# A nanobody against a bacterial putative pterin-4-alpha-carbinolamine dehydratase

The surface we are looking at is a short helix and a nearby strand on a putative pterin-4-alpha-carbinolamine dehydratase from bacteria. It mixes acidic glutamates with small alanines and hydrophobic leucines, and a 125-residue nanobody covers it.

Here is the target: MADLIPLAQARCVPRKGSDHKLGEARLAELLPQVPGWELSEGGQALLRTFRFKNYYATMAFVNALAWIAHHEDHHPDLGVHYDRAVVRFSTHDVGGLSENDFICAAKTSALTEQLP

And here is the starting nanobody: EVQLLESGGGEVQPGGSLRLSCAASGFTIGTASVSWYRQAPGKQREWVSTIASDGEIRYAESVKGRFTISRDNAKNTLYLQMSSLRAEDTAVYYCAKLEFIPNIRLGVLRFHFYWGQGTLVTVKP

Predicted starting complex, target first:
Amino acid sequence: MADLIPLAQARCVPRKGSDHKLGEARLAELLPQVPGWELSEGGQALLRTFRFKNYYATMAFVNALAWIAHHEDHHPDLGVHYDRAVVRFSTHDVGGLSENDFICAAKTSALTEQLP
Amino acid sequence: EVQLLESGGGEVQPGGSLRLSCAASGFTIGTASVSWYRQAPGKQREWVSTIASDGEIRYAESVKGRFTISRDNAKNTLYLQMSSLRAEDTAVYYCAKLEFIPNIRLGVLRFHFYWGQGTLVTVKP
Repeated sequence: MADLIPLAQARCVPRKGSDHKLGEARLAELLPQVPGWELSEGGQALLRTFRFKNYYATMAFVNALAWIAHHEDHHPDLGVHYDRAVVRFSTHDVGGLSENDFICAAKTSALTEQLP
Repeated sequence: EVQLLESGGGEVQPGGSLRLSCAASGFTIGTASVSWYRQAPGKQREWVSTIASDGEIRYAESVKGRFTISRDNAKNTLYLQMSSLRAEDTAVYYCAKLEFIPNIRLGVLRFHFYWGQGTLVTVKP
């Protein structure tokens, strides 16, 4: 039953030290839960481009994402354009990907399901 | 090409046991990350267990202590030994292989899962 909790409902926790870097088995478990995201930087980051009708919709998404990032204390790098937002998650304190990257990627994807 | 074929499903009484098999072709199972997933009617596909390319094994909490993942490299086959089965274990079970596909133009690695067709496990009431 513990694995029935969606990633988007999980909470980020502080991840410091290389022992929080995800192993291959954990990545295999987590990757199918974030469809649409890609690995970048040799597998050290999660990357996805979200596309919108106009700048207003793009910025609405970016502001909602900022709210999530603030409350989870885990922040993406962003490329913001007129009709798209490029979102990148990584965890520098572990030198790659941690569970927090996947949690926040899932919460970010969930925003698009809630926005018209 | 990569193919995965599950077998061993069937009907079983509560508390019973089944062994699922996944015959792999098109790749060497001992050097890949391979997993079992399941999907109950009306539910999302759920991760069950993985044996990674480096031999690391993980289980979903709901099956820990009851299910055992293993592989036979000589037969190129993945197994799931299921015991102490419960009604909530009723599902179609899928074998899966994780592959990373480079997109050199974009500098990213896409990930892709190859799925088998599934084998039905029914635990009778």

All structures and binding effects are computed, not measured, and may be mistaken. Numbering runs sequentially along each chain and follows no antibody scheme.

At the outset, the nanobody's CDR2 loop lies over target Glu24 and Ala25, while CDR3 reaches from the far end of the helix to target Glu38, Leu39 and Ser40 on the strand. Every replacement is made in the nanobody, and each design is built from and compared with the best so far, the incumbent.

## CDR3 across the helix and strand

We begin in CDR3 with Leu109 to Tyr and Phe113 to Trp, which give a poorer predicted binder. In the incumbent, Leu109 makes a backbone-to-backbone hydrogen bond with target Leu39, and Phe113 rests on target Ala28 and Pro32. The variant cannot be placed reliably, so we cannot tell what either larger side chain does.

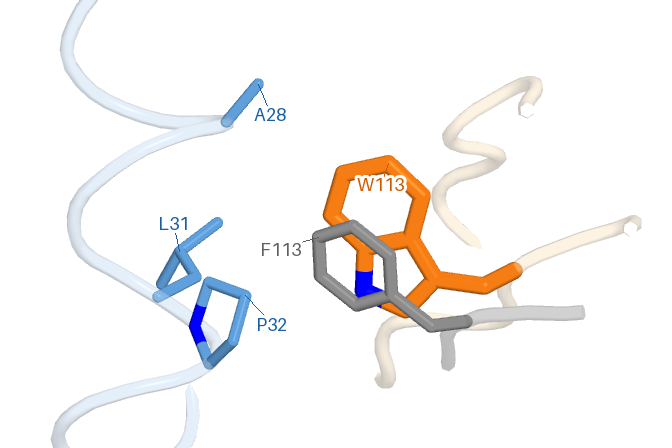
Phe113 to Trp, with the old side chain in gray, the new one in orange, and target Ala28, Leu31 and Pro32 in blue. These views use one predicted model apiece and draw its polar contacts as dashes; the text follows the consensus of the predictions, so the two can differ.

In the same loop, Phe100 to Val with Phe111 to Leu comes out far behind in the prediction. Both rings lie against target Leu31, and Phe100 also reaches target Leu39. Shrinking both may remove too much hydrophobic contact, although there is no trustworthy structure to confirm that.

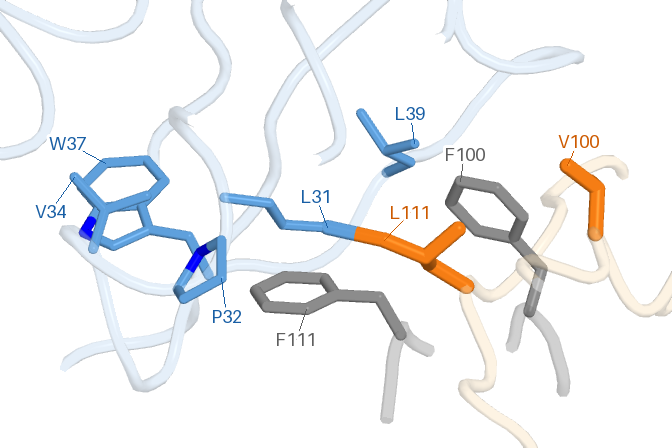
Phe100 to Val and Phe111 to Leu, with target Leu31, Pro32, Val34, Trp37 and Leu39.

Val108 to Arg, also in CDR3, leaves predicted binding about the same. Valine touches target Glu38 and Ser40, whereas arginine forms a salt bridge with Glu38 and leans on target Leu47. Elsewhere, nanobody Ser33 loses its hydrogen bond to target Glu24, and nanobody Glu46 leaves target Leu4. Gains and losses may cancel, and the starting design remains the incumbent.

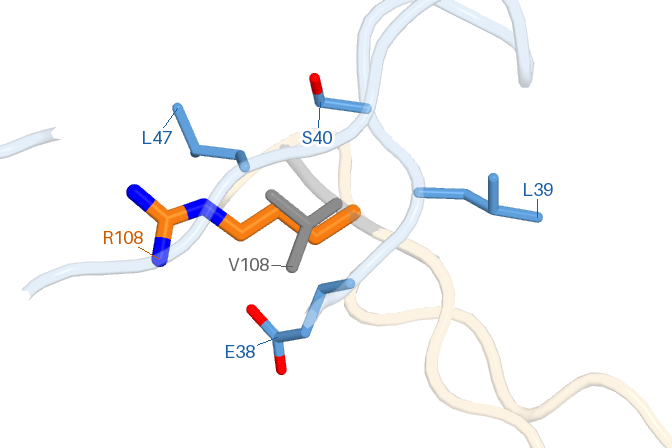
Val108 to Arg beside target Glu38, Leu39, Ser40 and Leu47.

## Around the target helix

Next we pair Ser53 to Tyr in CDR2 with Phe111 to Pro in CDR3, and this is expected to enhance affinity greatly. Tyrosine lies against target Glu24, where serine made a hydrogen bond, and proline keeps the contact with target Leu31. Nanobody Ser33 and Phe100 now press against Glu24 too, and nanobody Thr50 meets target Ala28.

The negative charge of nanobody Asp54 is no longer close to that of target Glu24, though nanobody Arg110 loses its salt bridge to target Glu38. A closer fit with less repulsion may explain the gain, but we cannot divide the credit. Both replacements are carried forward.

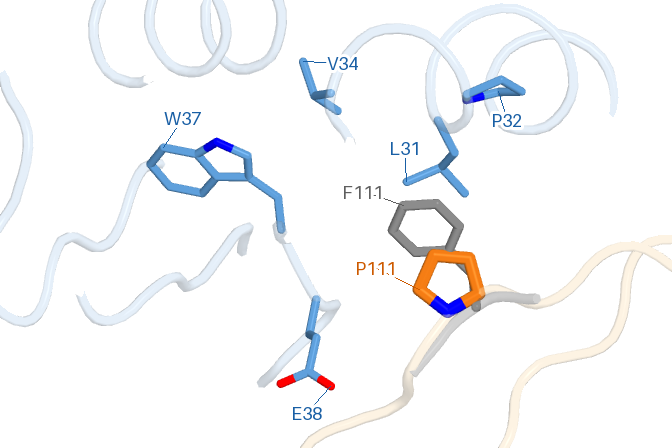
Phe111 to Pro, with target Leu31, Pro32, Val34, Trp37 and Glu38.

Glu56 to Trp in CDR2 is predicted to impair binding severely. The glutamate sits against target Ala25, near the start of the helix. The variant has no dependable pose, so it is only an inference that a bulky ring fits this spot badly.

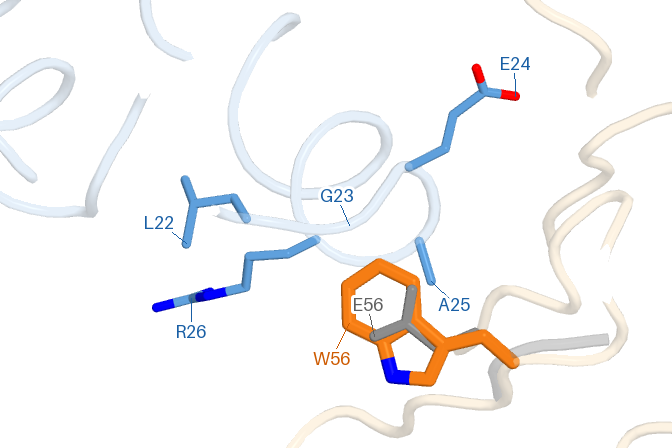
Glu56 to Trp, laid onto the earlier design's pose, with target Leu22 through Arg26.

Tyr53 to Arg in CDR2, together with Leu98 to Ile in CDR3, is expected to hurt. Arginine turns the contact with target Glu24 into a salt bridge, and isoleucine touches target Leu31 as well as Ala28. However, nanobody Ser33 and Thr50 lose their packing against the helix, and nanobody Tyr37 loses its hydrogen bond to the Ala28 backbone. Attractive local contacts apparently need not improve the whole fit.

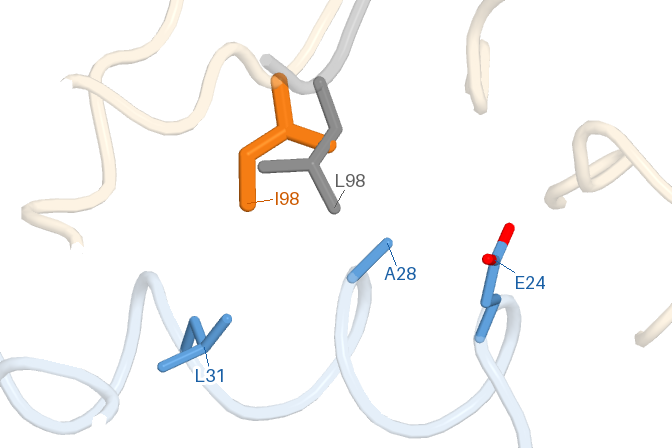
Leu98 to Ile among target Glu24, Ala28 and Leu31.

The design with Arg58 to Thr in CDR2 comes out behind in the prediction. Threonine still touches target Ala25 and Arg26, and it removes a positive charge near Arg26, so these contacts do not explain the result. We keep the arginine.

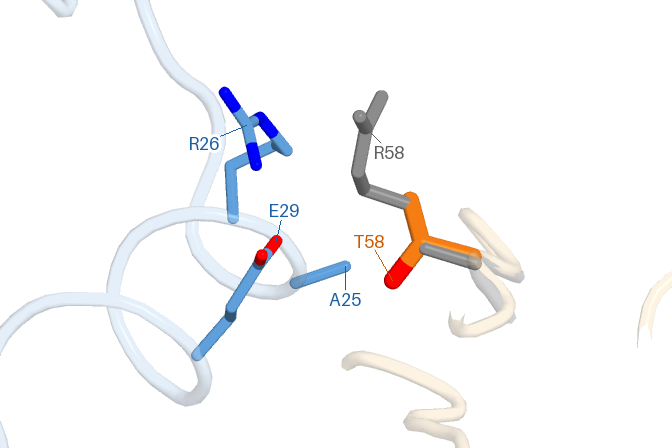
Arg58 to Thr, with target Ala25, Arg26 and Glu29.

## From the helix to the strand

Combining Ser35 to Tyr in CDR1 with Leu109 to Tyr in CDR3 makes a far poorer predicted binder. Ser35 only grazes target Ala28, while Leu109 holds the backbone of target Leu39, and the new contacts cannot be modelled with confidence. Tyr109 has now appeared in two unfavorable designs, but never alone, so its share of the blame is uncertain.

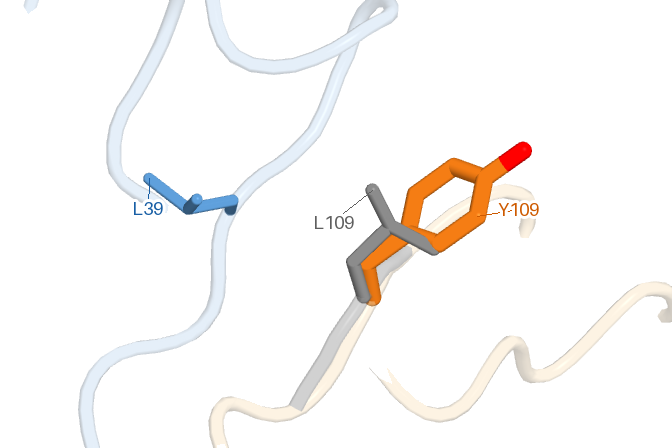
Leu109 to Tyr next to target Leu39.

Phe100 to Leu in CDR3 is predicted to improve binding. The ring touches target Glu24, Leu31 and Leu39, and leucine keeps only Leu39. Meanwhile, nanobody Tyr53 gains a hydrogen bond to target Glu24, nanobody Asp54 settles against that same residue, and nanobody Glu56 reaches target Gly23.

Nanobody Ser33 and Tyr37 give up their hydrogen bonds to the helix, and Ser33 its packing too. Perhaps the smaller side chain lets CDR2 seat better. The earlier valine is shorter still and came with another replacement, so we cannot conclude that smaller is always better. This design becomes the incumbent.

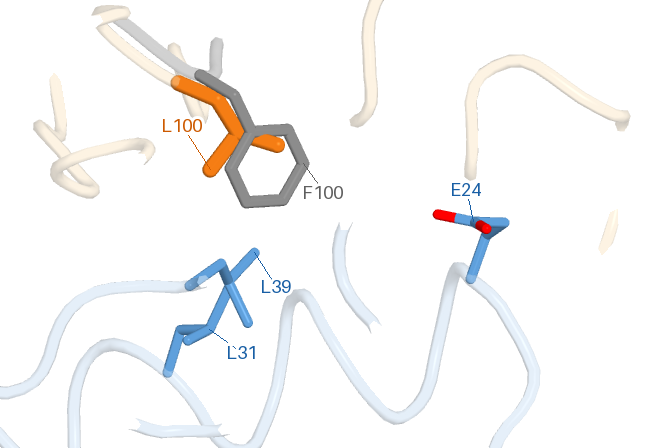
Phe100 to Leu, with target Glu24, Leu31 and Leu39.

With Gly107 to Asp in CDR3, expected affinity is essentially unchanged. Either residue merely brushes target Leu39, Ser40 and Glu41, which suggests that the position contributes little directly. Glycine stays.

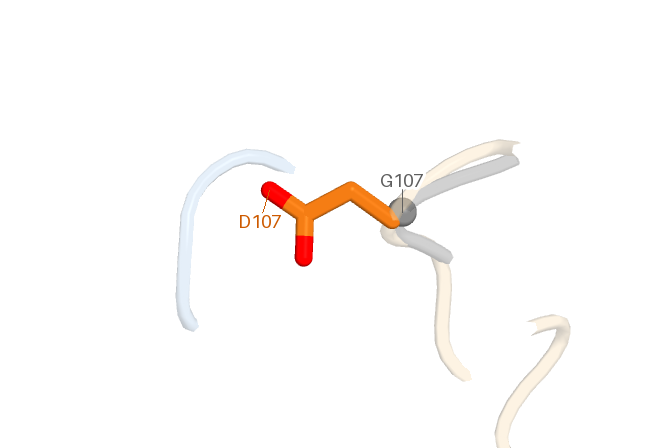
Gly107 to Asp, with no target residue near enough to be drawn.

Now take Val108 to Thr and Phe113 to Tyr, both in CDR3: together they are expected to help. Threonine keeps valine's contacts with target Glu38 and Ser40, adds target Leu39, and forms a hydrogen bond with Glu38. Tyrosine stays on target Pro32 and forms a hydrogen bond with the backbone of target Ala28. Nanobody Asn103 also gains one to target Glu38.

Each replacement supplies a hydroxyl while roughly preserving shape, which plausibly adds polar bonds without spoiling the packing. Neither is tested alone, and both join the incumbent.

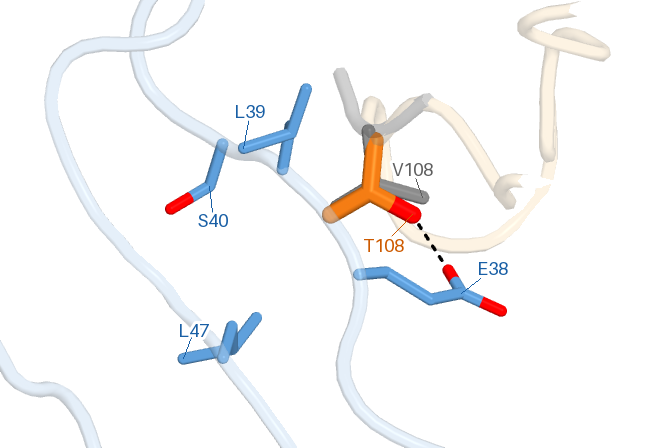
Val108 to Thr beside target Glu38, Leu39, Ser40 and Leu47.

## The CDR2 and CDR3 contact patches

Pro111 to Tyr in CDR3 is expected to reduce affinity sharply. Proline rests on target Leu31, and the tyrosine variant finds no convincing placement. Since phenylalanine fits here in the starting design, size alone is a weak explanation. The loop may now depend on proline's rigidity, or the hydroxyl may be hard to accommodate.

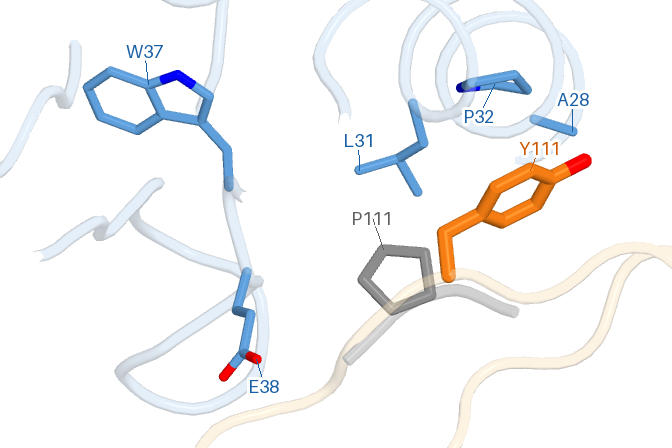
Pro111 to Tyr, with target Ala28, Leu31, Pro32, Trp37 and Glu38.

The prediction puts Ala52 to Phe, in CDR2, far behind the incumbent. Alanine tucks against target Glu24 and Ala25, where there is probably no room for a ring, though the variant's structure is too uncertain to show this.

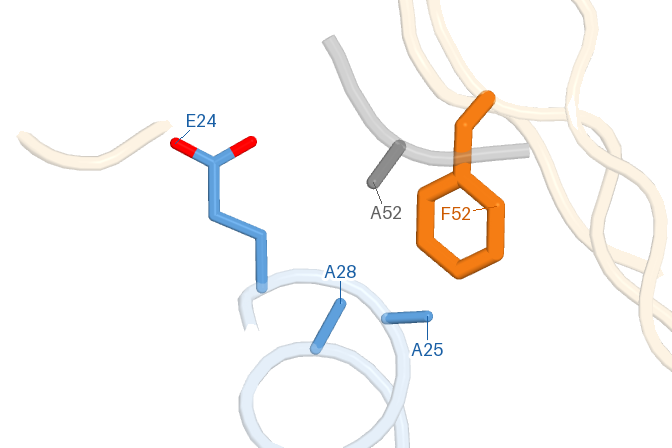
Ala52 to Phe near target Glu24, Ala25 and Ala28.

Asn103 to Tyr with Thr108 to Asn, both in CDR3, yields a much poorer predicted binder. Tyr103 still touches target Glu38 but loses the hydrogen bond. Asn108 keeps its own bond to Glu38 but lets go of target Leu39, and nanobody Arg110 no longer lies against Glu38. The combined losses seem to loosen the hold on the strand.

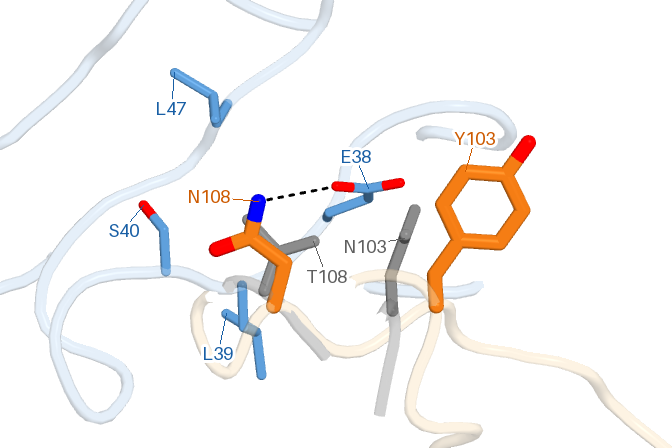
Asn103 to Tyr and Thr108 to Asn, with target Glu38, Leu39, Ser40 and Leu47.

In CDR2, Tyr53 to Asn with Glu56 to Leu is predicted to impair binding greatly. Tyr53 both covers target Glu24 and forms a hydrogen bond with it, while asparagine scarcely reaches it. Glu56 touches target Gly23 and Ala25 and bonds to the backbone of Glu24 and Ala25, while leucine only skims Ala25. A carboxylate suits the exposed backbone amides at the start of a helix, which could also explain the result with tryptophan.

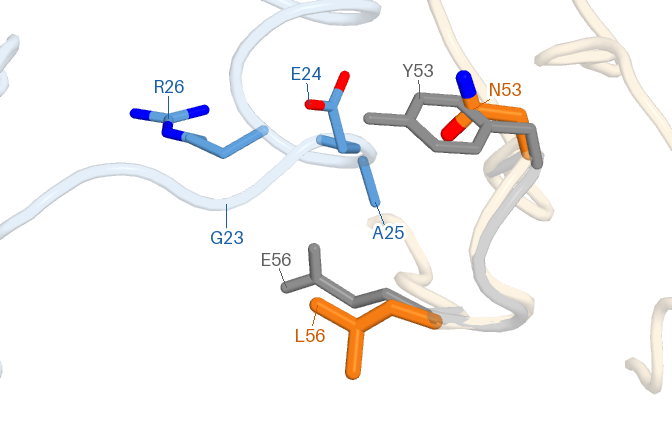
Tyr53 to Asn and Glu56 to Leu, with target Gly23, Glu24, Ala25 and Arg26.

## The whole interface

The best design of the series carries Ser53 to Tyr, Phe100 to Leu, Val108 to Thr, Phe111 to Pro and Phe113 to Tyr. It is a far better predicted binder than the start, and its interface is modelled with confidence.

Its sequence is: EVQLLESGGGEVQPGGSLRLSCAASGFTIGTASVSWYRQAPGKQREWVSTIAYDGEIRYAESVKGRFTISRDNAKNTLYLQMSSLRAEDTAVYYCAKLELIPNIRLGTLRPHYYWGQGTLVTVKP

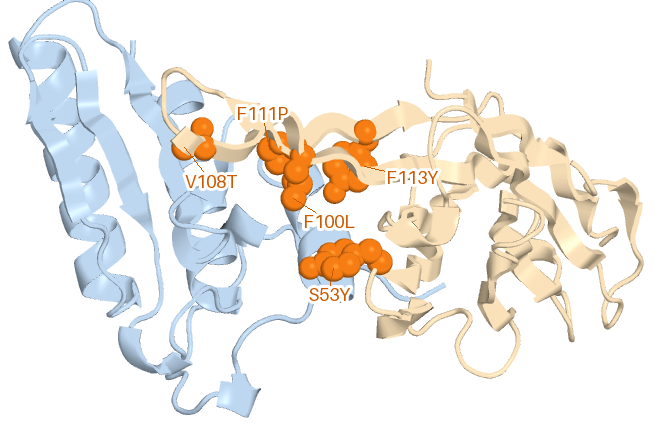
The final complex, with the target in pale blue, the nanobody in pale orange, and side chains that differ from the start as orange spheres.

So what does this target want? At the start of its helix, the predictions favor a nanobody with a small Ala52, a Tyr53 that both packs and bonds, and a Glu56 that accepts backbone hydrogen bonds. They also prefer arginine to threonine at position 58.

Over target Leu39, Leu31 and Pro32, they favor the nanobody's aliphatic Leu100, compact Pro111 and hydroxyl-bearing Tyr113, respectively. Along the strand, the favored design uses polar Asn103 and Thr108 to hold target Glu38, while nanobody Leu109 pairs with the target backbone.

The predictions argue against large rings at nanobody positions 52 and 56, tyrosine at 111, and replacements that strip away the hydrogen bonds at 53, 56 or 103. And although this surface is acidic, neither design that adds an arginine salt bridge comes out ahead. What the predictions favor is a close fit with well-placed hydrogen bonds.